# A nanobody against the chloroplast ATP synthase epsilon chain

A glutamate sits on a helix of the chloroplast ATP synthase epsilon chain from Streptophyta, offering its negatively charged side chain to nearby hydrogen bond donors. It is the centre of the site that this nanobody is modelled against.

Target sequence: MSFQVRIIAPNGIIWDSEAEEIILSTNTGKIGVLTNHTSLLTGLDIGTIRIRALNNQWNTLALMSGFAVIKDNVATIIVSEAENGANIKSEEAQTQLEEAKSYFNTAKGTKNEVEANLAVKRAETRLKASQNL

Starting nanobody: QVQLVESGGGLVQAGGSLRLSCAASGRTDSIYYMAWFRQAPGKEREFVAAVAKSGNTYYADSVKGRFTISRDNAKNTVFLQMNSLKPEDTAVYYCAAQRNINNPGNPSNYDYWGQGTQVTVSS

Here is the predicted structure of the unmutated complex.
């Protein structure tokens, strides 16, 4: 049994394929979605989506803020940014994470702290996706 | 708030070199990444290279080893040294700047853009 998964960002459709399972990072925690899941509208935090394809292979994408609608065996994910982890160079993602962490250490206790923390979360997410984790 | 002005574009033979410059003016103290993107007719704008305030550099695979990005933080200027130019490098090259520390290869993360400078590589 499968359902359609569509991931849409401002630059187009990033993913459009059938899946047996997805794991979403919602504002309230991770949820697993299988076929025939009840209707759901949820906010998505900065995090990964893991998608189990029909060949039992997992794919991981980095998602920034957005929302997901699950209805009638279709998961529609609309986000501000999405990247397939296969297209992310792990070494570059690691370097970007270290830059974000360094900036966050100087931003603690300042007006920039919230944005600096978000930069770390985005970089961690991209690295995790690049590692298919 | 921030203005970016490119210079150095032009016509060059394949195998030749060009150096692009981009000067930033205005409220430049918050700029973290400066980058070059390019757009050929009928194609999407694509990432070329970026340099962080820290000095770390990032390159598209298509230009790695041929292009060098560098940055003068005191003058708020970024340079792109383009060597071993190919006809497929023909495009309008745009300078861009990002205040945040977001993915430097994603054009949606850039707050400020220059007007572009044409680079044409003849065979």
């Amino acid at each position: 049994m499968s359902f359609q998964v569509r991931i849409i960002a401002p630059n187009g459709i990033i993913w459009d394929s059938e899946a047996e399972e997805i794991i979403l990072s919602t504002n309230t925690g991770k949820i697993g979605v299988l076929t025939n899941h009840t209707s759901l509208l949820t906010g998505l935090d900065i995090g990964t989506i893991r998608i189990r394809a029909l060949n039992n292979q997992w794919n991981t994408l980095a998602l920034m803020s957005g929302f997901a609608v699950i209805k009638d065996n279709v998961a529609t994910i609309i986000v501000s940014e999405a990247e397939n982890g296969a297209n992310i160079k792990s070494e570059e993602a690691q370097t970007q994470l270290e830059e974000a962490k360094s900036y966050f250490n100087t931003a603690k206790g300042t007006k920039n702290e919230v944005e600096a923390n978000l930069a770390v979360k985005r970089a961690e997410t991209r690295l995790k996706a690049s590692q298919n984790l | 708030q921030v203005q970016l002005v490119e210079s150095g574009g032009g016509l060059v033979q394949a195998g030749g070199s060009l150096r692009l410059s981009c000067a930033a003016s205005g409220r430049t103290d918050s700029i973290y990444y400066m980058a070059w993107f390019r757009q050929a007719p009928g194609k999407e704008r694509e990432f070329v290279a970026a340099v962080a305030k820290s000095g770390n550099t990032y390159y598209a695979d298509s230009v790695k080893g041929r292009f060098t990005i560098s940055r003068d933080n005191a003058k708020n200027t970024v340079f792109l040294q383009m060597n071993s130019l190919k006809p497929e490098d023909t495009a309008v090259y745009y300078c861009a700047a990002q205040r945040n520390i977001n993915n430097p290869g994603n054009p949606s993360n850039y707050d400020y853009w220059g007007q572009g400078t044409q680079v044409t590589v003849s065979s």

The structures here are predicted, and every change in binding is computed rather than measured. Residues are numbered sequentially along each chain, not by an antibody scheme.

That glutamate is the target's E99. In the starting model it accepts hydrogen bonds from the nanobody's Y32 and Y33 in the first binding loop, CDR1, and from N56 and Y58 in CDR2. The nanobody's CDR3 reaches other parts of the target, including the aromatic Y103, the acidic E81, E83 and E115, and the basic R122 and R126.

## CDR3 beside the target's E115 and Y103

The first candidate, N100D in CDR3, is predicted to bind worse than the starting design. The original asparagine rests against the target's E115. Aspartate has nearly the same shape but carries a negative charge, so repulsion from E115 is a plausible cause. That is an inference, as the mutant cannot be placed reliably on the target.

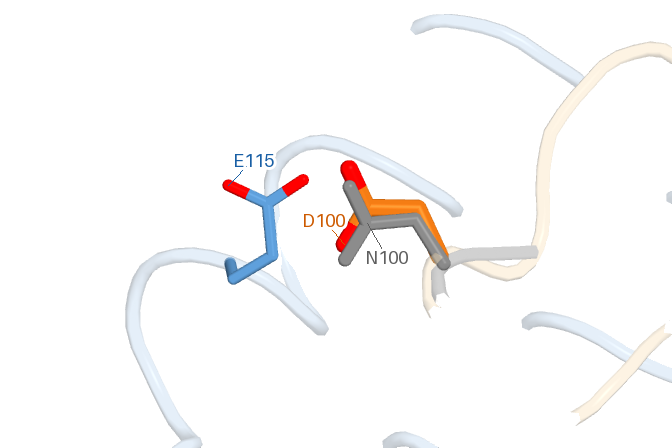
N100D laid onto the earlier pose near the target's E115, with the old side chain in gray, the new one in orange and the target in blue. Throughout, dashed lines are the polar contacts of just the one model drawn; the discussion ignores those that don't recur across predictions.

One position along, I101Y is predicted to be deleterious. The nanobody's isoleucine makes a hydrophobic contact with the target's Y103. No dependable pose emerges for the tyrosine version, but its longer, rigid side chain may fit poorly where a compact, branched one sits.

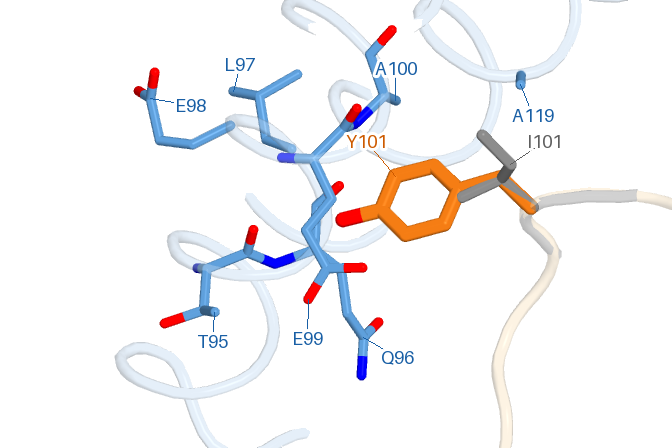
I101Y overlaid on the earlier pose, with target residues T95 through A100 and A119.

## Around the target's E99

In CDR2, A52N gives a candidate that is predicted to bind worse. The alanine only grazes the target's E99. Asparagine could in principle donate a hydrogen bond to it, but the model leaves its position unresolved. A larger side chain may crowd the donors already gathered there.

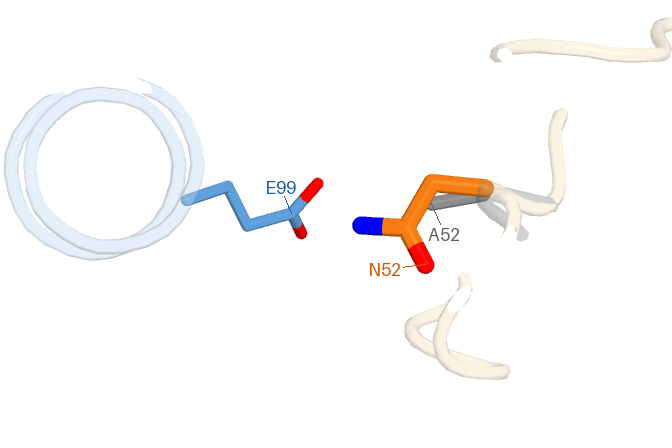
A52N superimposed on the earlier pose beside the target's E99.

The CDR1 mutation Y33N is predicted to be deleterious. The tyrosine hydrogen bonds to the target's E99, while the mutant's contacts are uncertain. Asparagine is also a donor but is much shorter, so it probably cannot span the same distance.

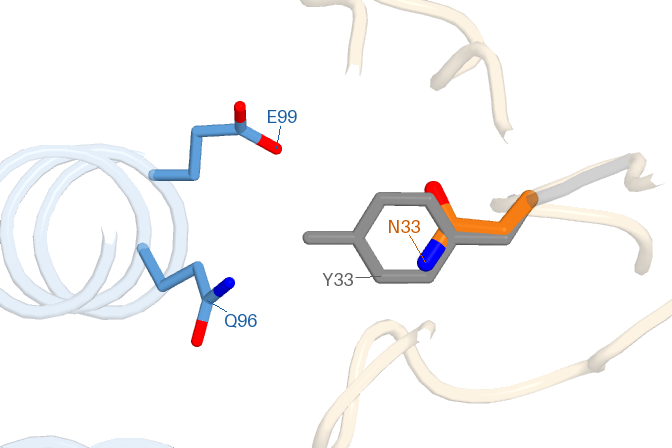
Y33N placed on the earlier pose, with the target's Q96 and E99.

## CDR3 from the target's E81 to its helices

With N106G in CDR3, the nanobody is predicted to bind worse. N106 hydrogen bonds to E81, in a loop of the target. Glycine has no side chain to offer and also makes the backbone more flexible. Either could matter, and there is no trustworthy structure to separate them.

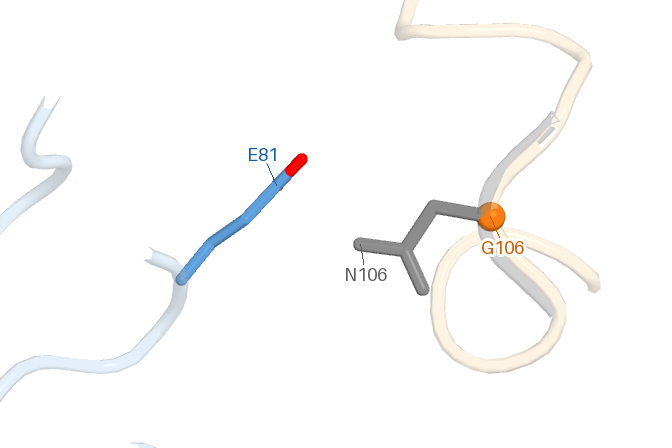
N106G laid onto the earlier pose next to the target's E81.

N102E, in the same nanobody loop, is predicted to be deleterious. The asparagine forms a hydrogen bond with the target's R122. Glutamate might seem a natural partner for arginine, but the prediction settles on no pose that could show a salt bridge. The target's E115 is also nearby, and the acidic surroundings may outweigh the attraction.

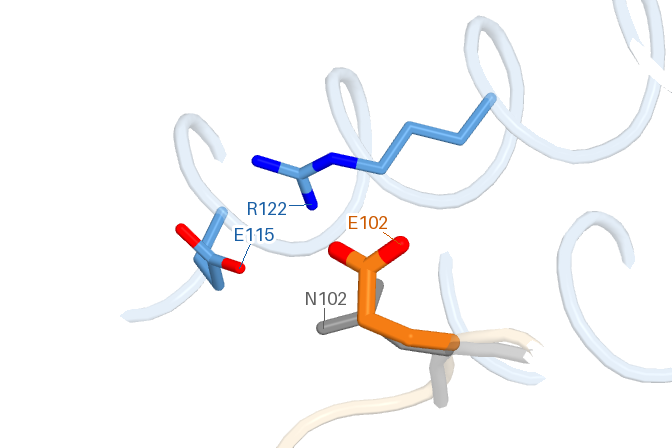
N102E overlaid on the earlier pose, with the target's E115 and R122.

Back at position 106, N106H is predicted to be roughly neutral, and it is not kept. Like the asparagine it replaces, histidine can donate a hydrogen bond, so it might stand in as a partner for the target's E81. Its placement is too uncertain to confirm this.

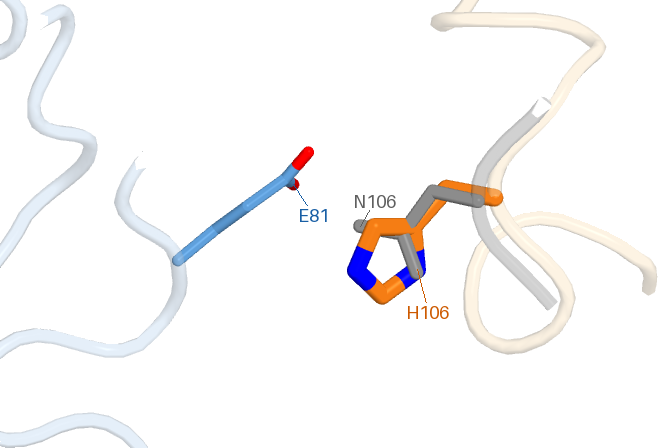
N106H shown with the target's E81.

Alanine at the same spot, N106A, is predicted to bind worse. Its pose is unclear, but a methyl group cannot reproduce the asparagine's hydrogen bond to the target's E81. Since glycine and alanine both lose ground while histidine holds level, a polar side chain seems to matter more here than backbone flexibility alone.

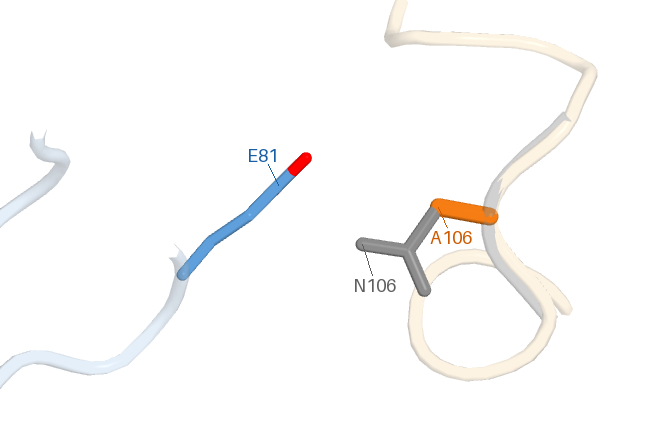
N106A superimposed on the earlier pose beside the target's E81.

The next candidate carries I101G, which is predicted to be deleterious. It removes the side chain that lies against the target's Y103, and no clear binding arrangement is found. Together with the tyrosine result, this suggests that the position suits a medium-sized hydrophobic residue.

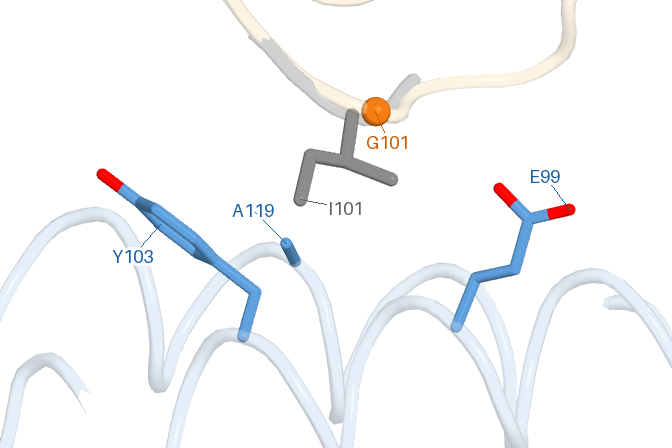
I101G placed on the earlier pose among the target's E99, Y103 and A119.

## CDR2 along the target's helix

Y58M is predicted to bind worse than the starting design, which is still the best design so far. The nanobody's Y58 has two roles: it lies against the target's E92 and Q96, and it hydrogen bonds to E99. Methionine supplies bulk but has neither a flat ring nor a hydroxyl. That may explain the loss, although its own contacts cannot be assigned with confidence.

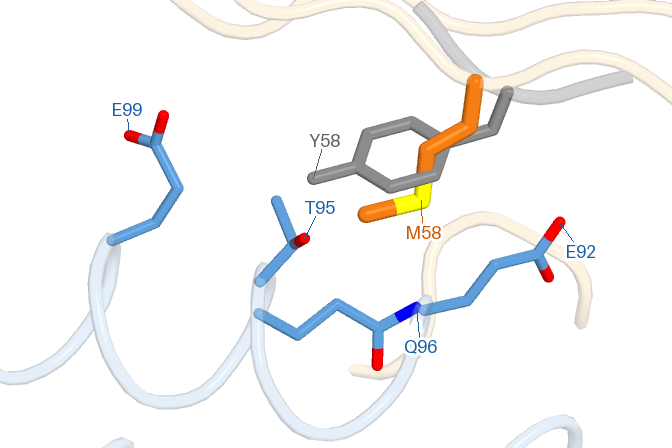
Y58M with the target's E92, T95, Q96 and E99.

S54G, also in CDR2, is predicted to bind better and becomes the best design so far. The serine only brushes the target's E99, and the glycine makes no consistent contact with the target. Elsewhere, the nanobody's Y58 gains packing against E99. The benefit may therefore be indirect: glycine allows backbone angles that other residues resist, which could let the loop settle against the helix.

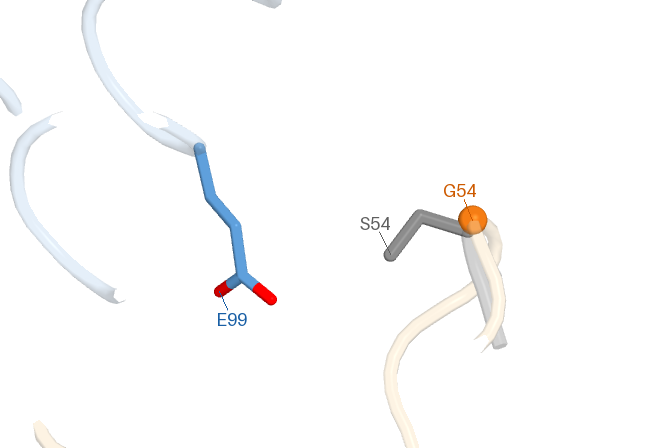
S54G near the target's E99.

## CDR3 between the target's E115 and R122

Added on top of S54G, N100T is predicted to be beneficial, and it is carried forward. In this background the asparagine makes only glancing contact with the target's E115, and threonine lightly touches both E115 and R122. Next door, the nanobody's I101 picks up a contact with the target's A100. Threonine branches close to the backbone and may steady the loop in a useful shape, without the negative charge that aspartate brings to this position.

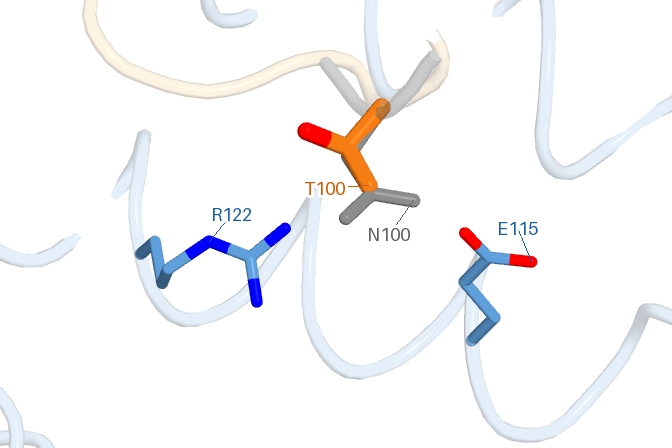
N100T with the target's E115 and R122.

## CDR2 beside the target's E92 and Q96

The Y58E candidate is predicted to bind far worse than the best design so far. It gives up the tyrosine's packing against the target's E92 and Q96, along with its hydrogen bond to E99. The model offers no firm placement, but in the old pose the new carboxylate would lie between the target's E92 and E99. Charge repulsion on top of the lost ring could explain why this drop is so large.

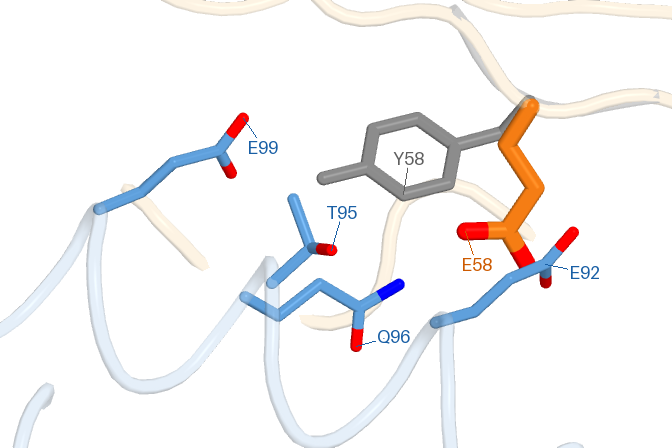
Y58E laid onto the earlier pose, with the target's E92, T95, Q96 and E99.

## CDR3 at the target's E81 loop

N109Y, late in CDR3, is predicted to bind far better, and it joins S54G and N100T in the best design so far. The asparagine hardly reaches the target's E81, whereas tyrosine both packs against it and forms a hydrogen bond. The likely advantage is reach, with the ring carrying a neutral donor across the gap.

Other CDR3 contacts shift too. The nanobody's T100 now sits against the target's E115, and its I101 against the target's E99. The nanobody's N102 loses packing with the target's R122 but keeps its hydrogen bond. Part of the gain may come from this wider adjustment.

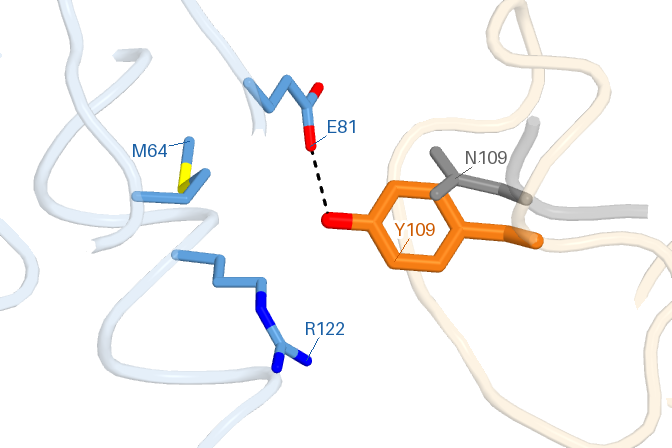
N109Y with the target's M64, E81 and R122.

## CDR1 and CDR2 facing the target's E99

On this triple mutant, the CDR2 mutation N56H is predicted to be deleterious. The asparagine nestles against the target's T95 and E99 and hydrogen bonds to E99. Histidine keeps only the T95 contact, and the nanobody's Y33 also loses its packing against E99. The bulkier ring seems unable to present a donor in the same place, and it may disturb its neighbour.

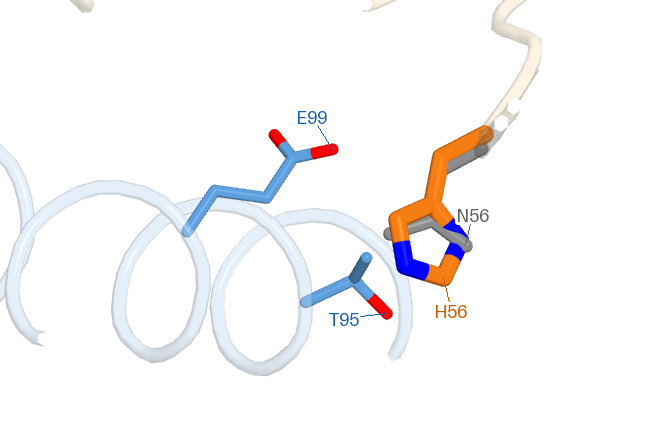
N56H beside the target's T95 and E99.

With Y33K in CDR1, the candidate is predicted to bind far worse. In the best design so far, Y33 both hydrogen bonds to the target's E99 and leans against it. Lysine offers a complementary charge, but there is no reliable pose to show it pairing with the glutamate. As both asparagine and lysine fare worse, the position probably depends on a rigid ring that holds its donor in place.

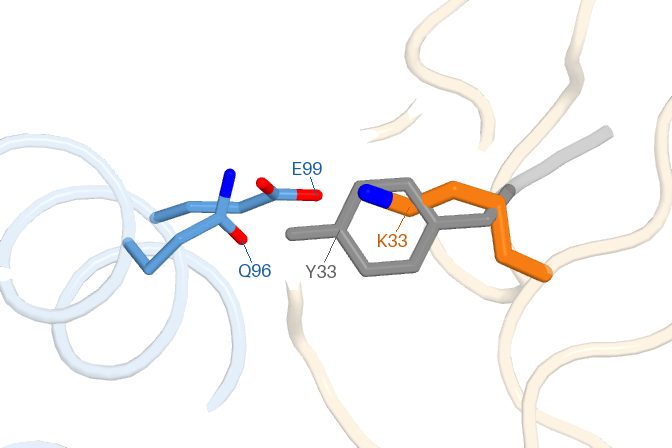
Y33K with the target's Q96 and E99.

## The whole interface

The best design overall carries S54G, N100T and N109Y. It is predicted to bind far better than the starting nanobody, with moderate confidence in the modelled interface.

Final nanobody: QVQLVESGGGLVQAGGSLRLSCAASGRTDSIYYMAWFRQAPGKEREFVAAVAKGGNTYYADSVKGRFTISRDNAKNTVFLQMNSLKPEDTAVYYCAAQRTINNPGNPSYYDYWGQGTQVTVSS

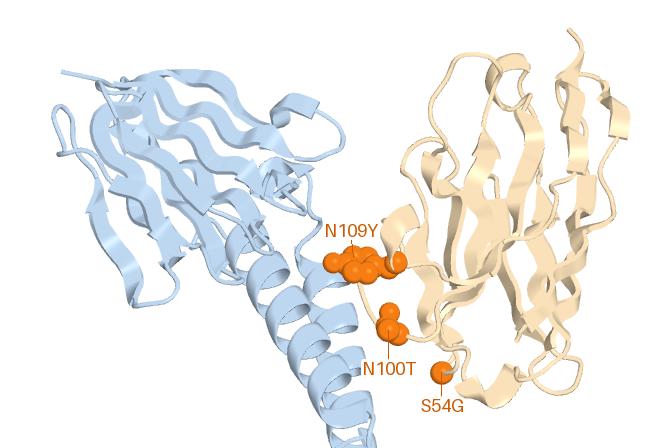
The final complex, with the target in pale blue, the nanobody in pale orange and the side chains that differ from the start as orange spheres.

Against this target, the predictions favor uncharged hydrogen bond donors that have the length and shape to meet its glutamates. The nanobody's Y33, N56 and Y58 anchor the interface at the target's E99, and every replacement tried at those positions is predicted to bind worse. At the target's E81, the preference is for a tyrosine at nanobody position 109 and a polar donor, asparagine or perhaps histidine, at 106.

Elsewhere in the nanobody, the predictions favor isoleucine at 101 against the target's Y103, and asparagine over glutamate at 102 beside the target's R122. Glycine at 54 and threonine at 100 appear to help by positioning their neighbours, and position 52 seems best kept small.

The predictions argue against adding acidic side chains to this already acidic site, stripping away side chains that make direct contact, and crowding the donors around the target's E99. They also suggest that an opposite charge alone is a poor substitute for a well-placed tyrosine.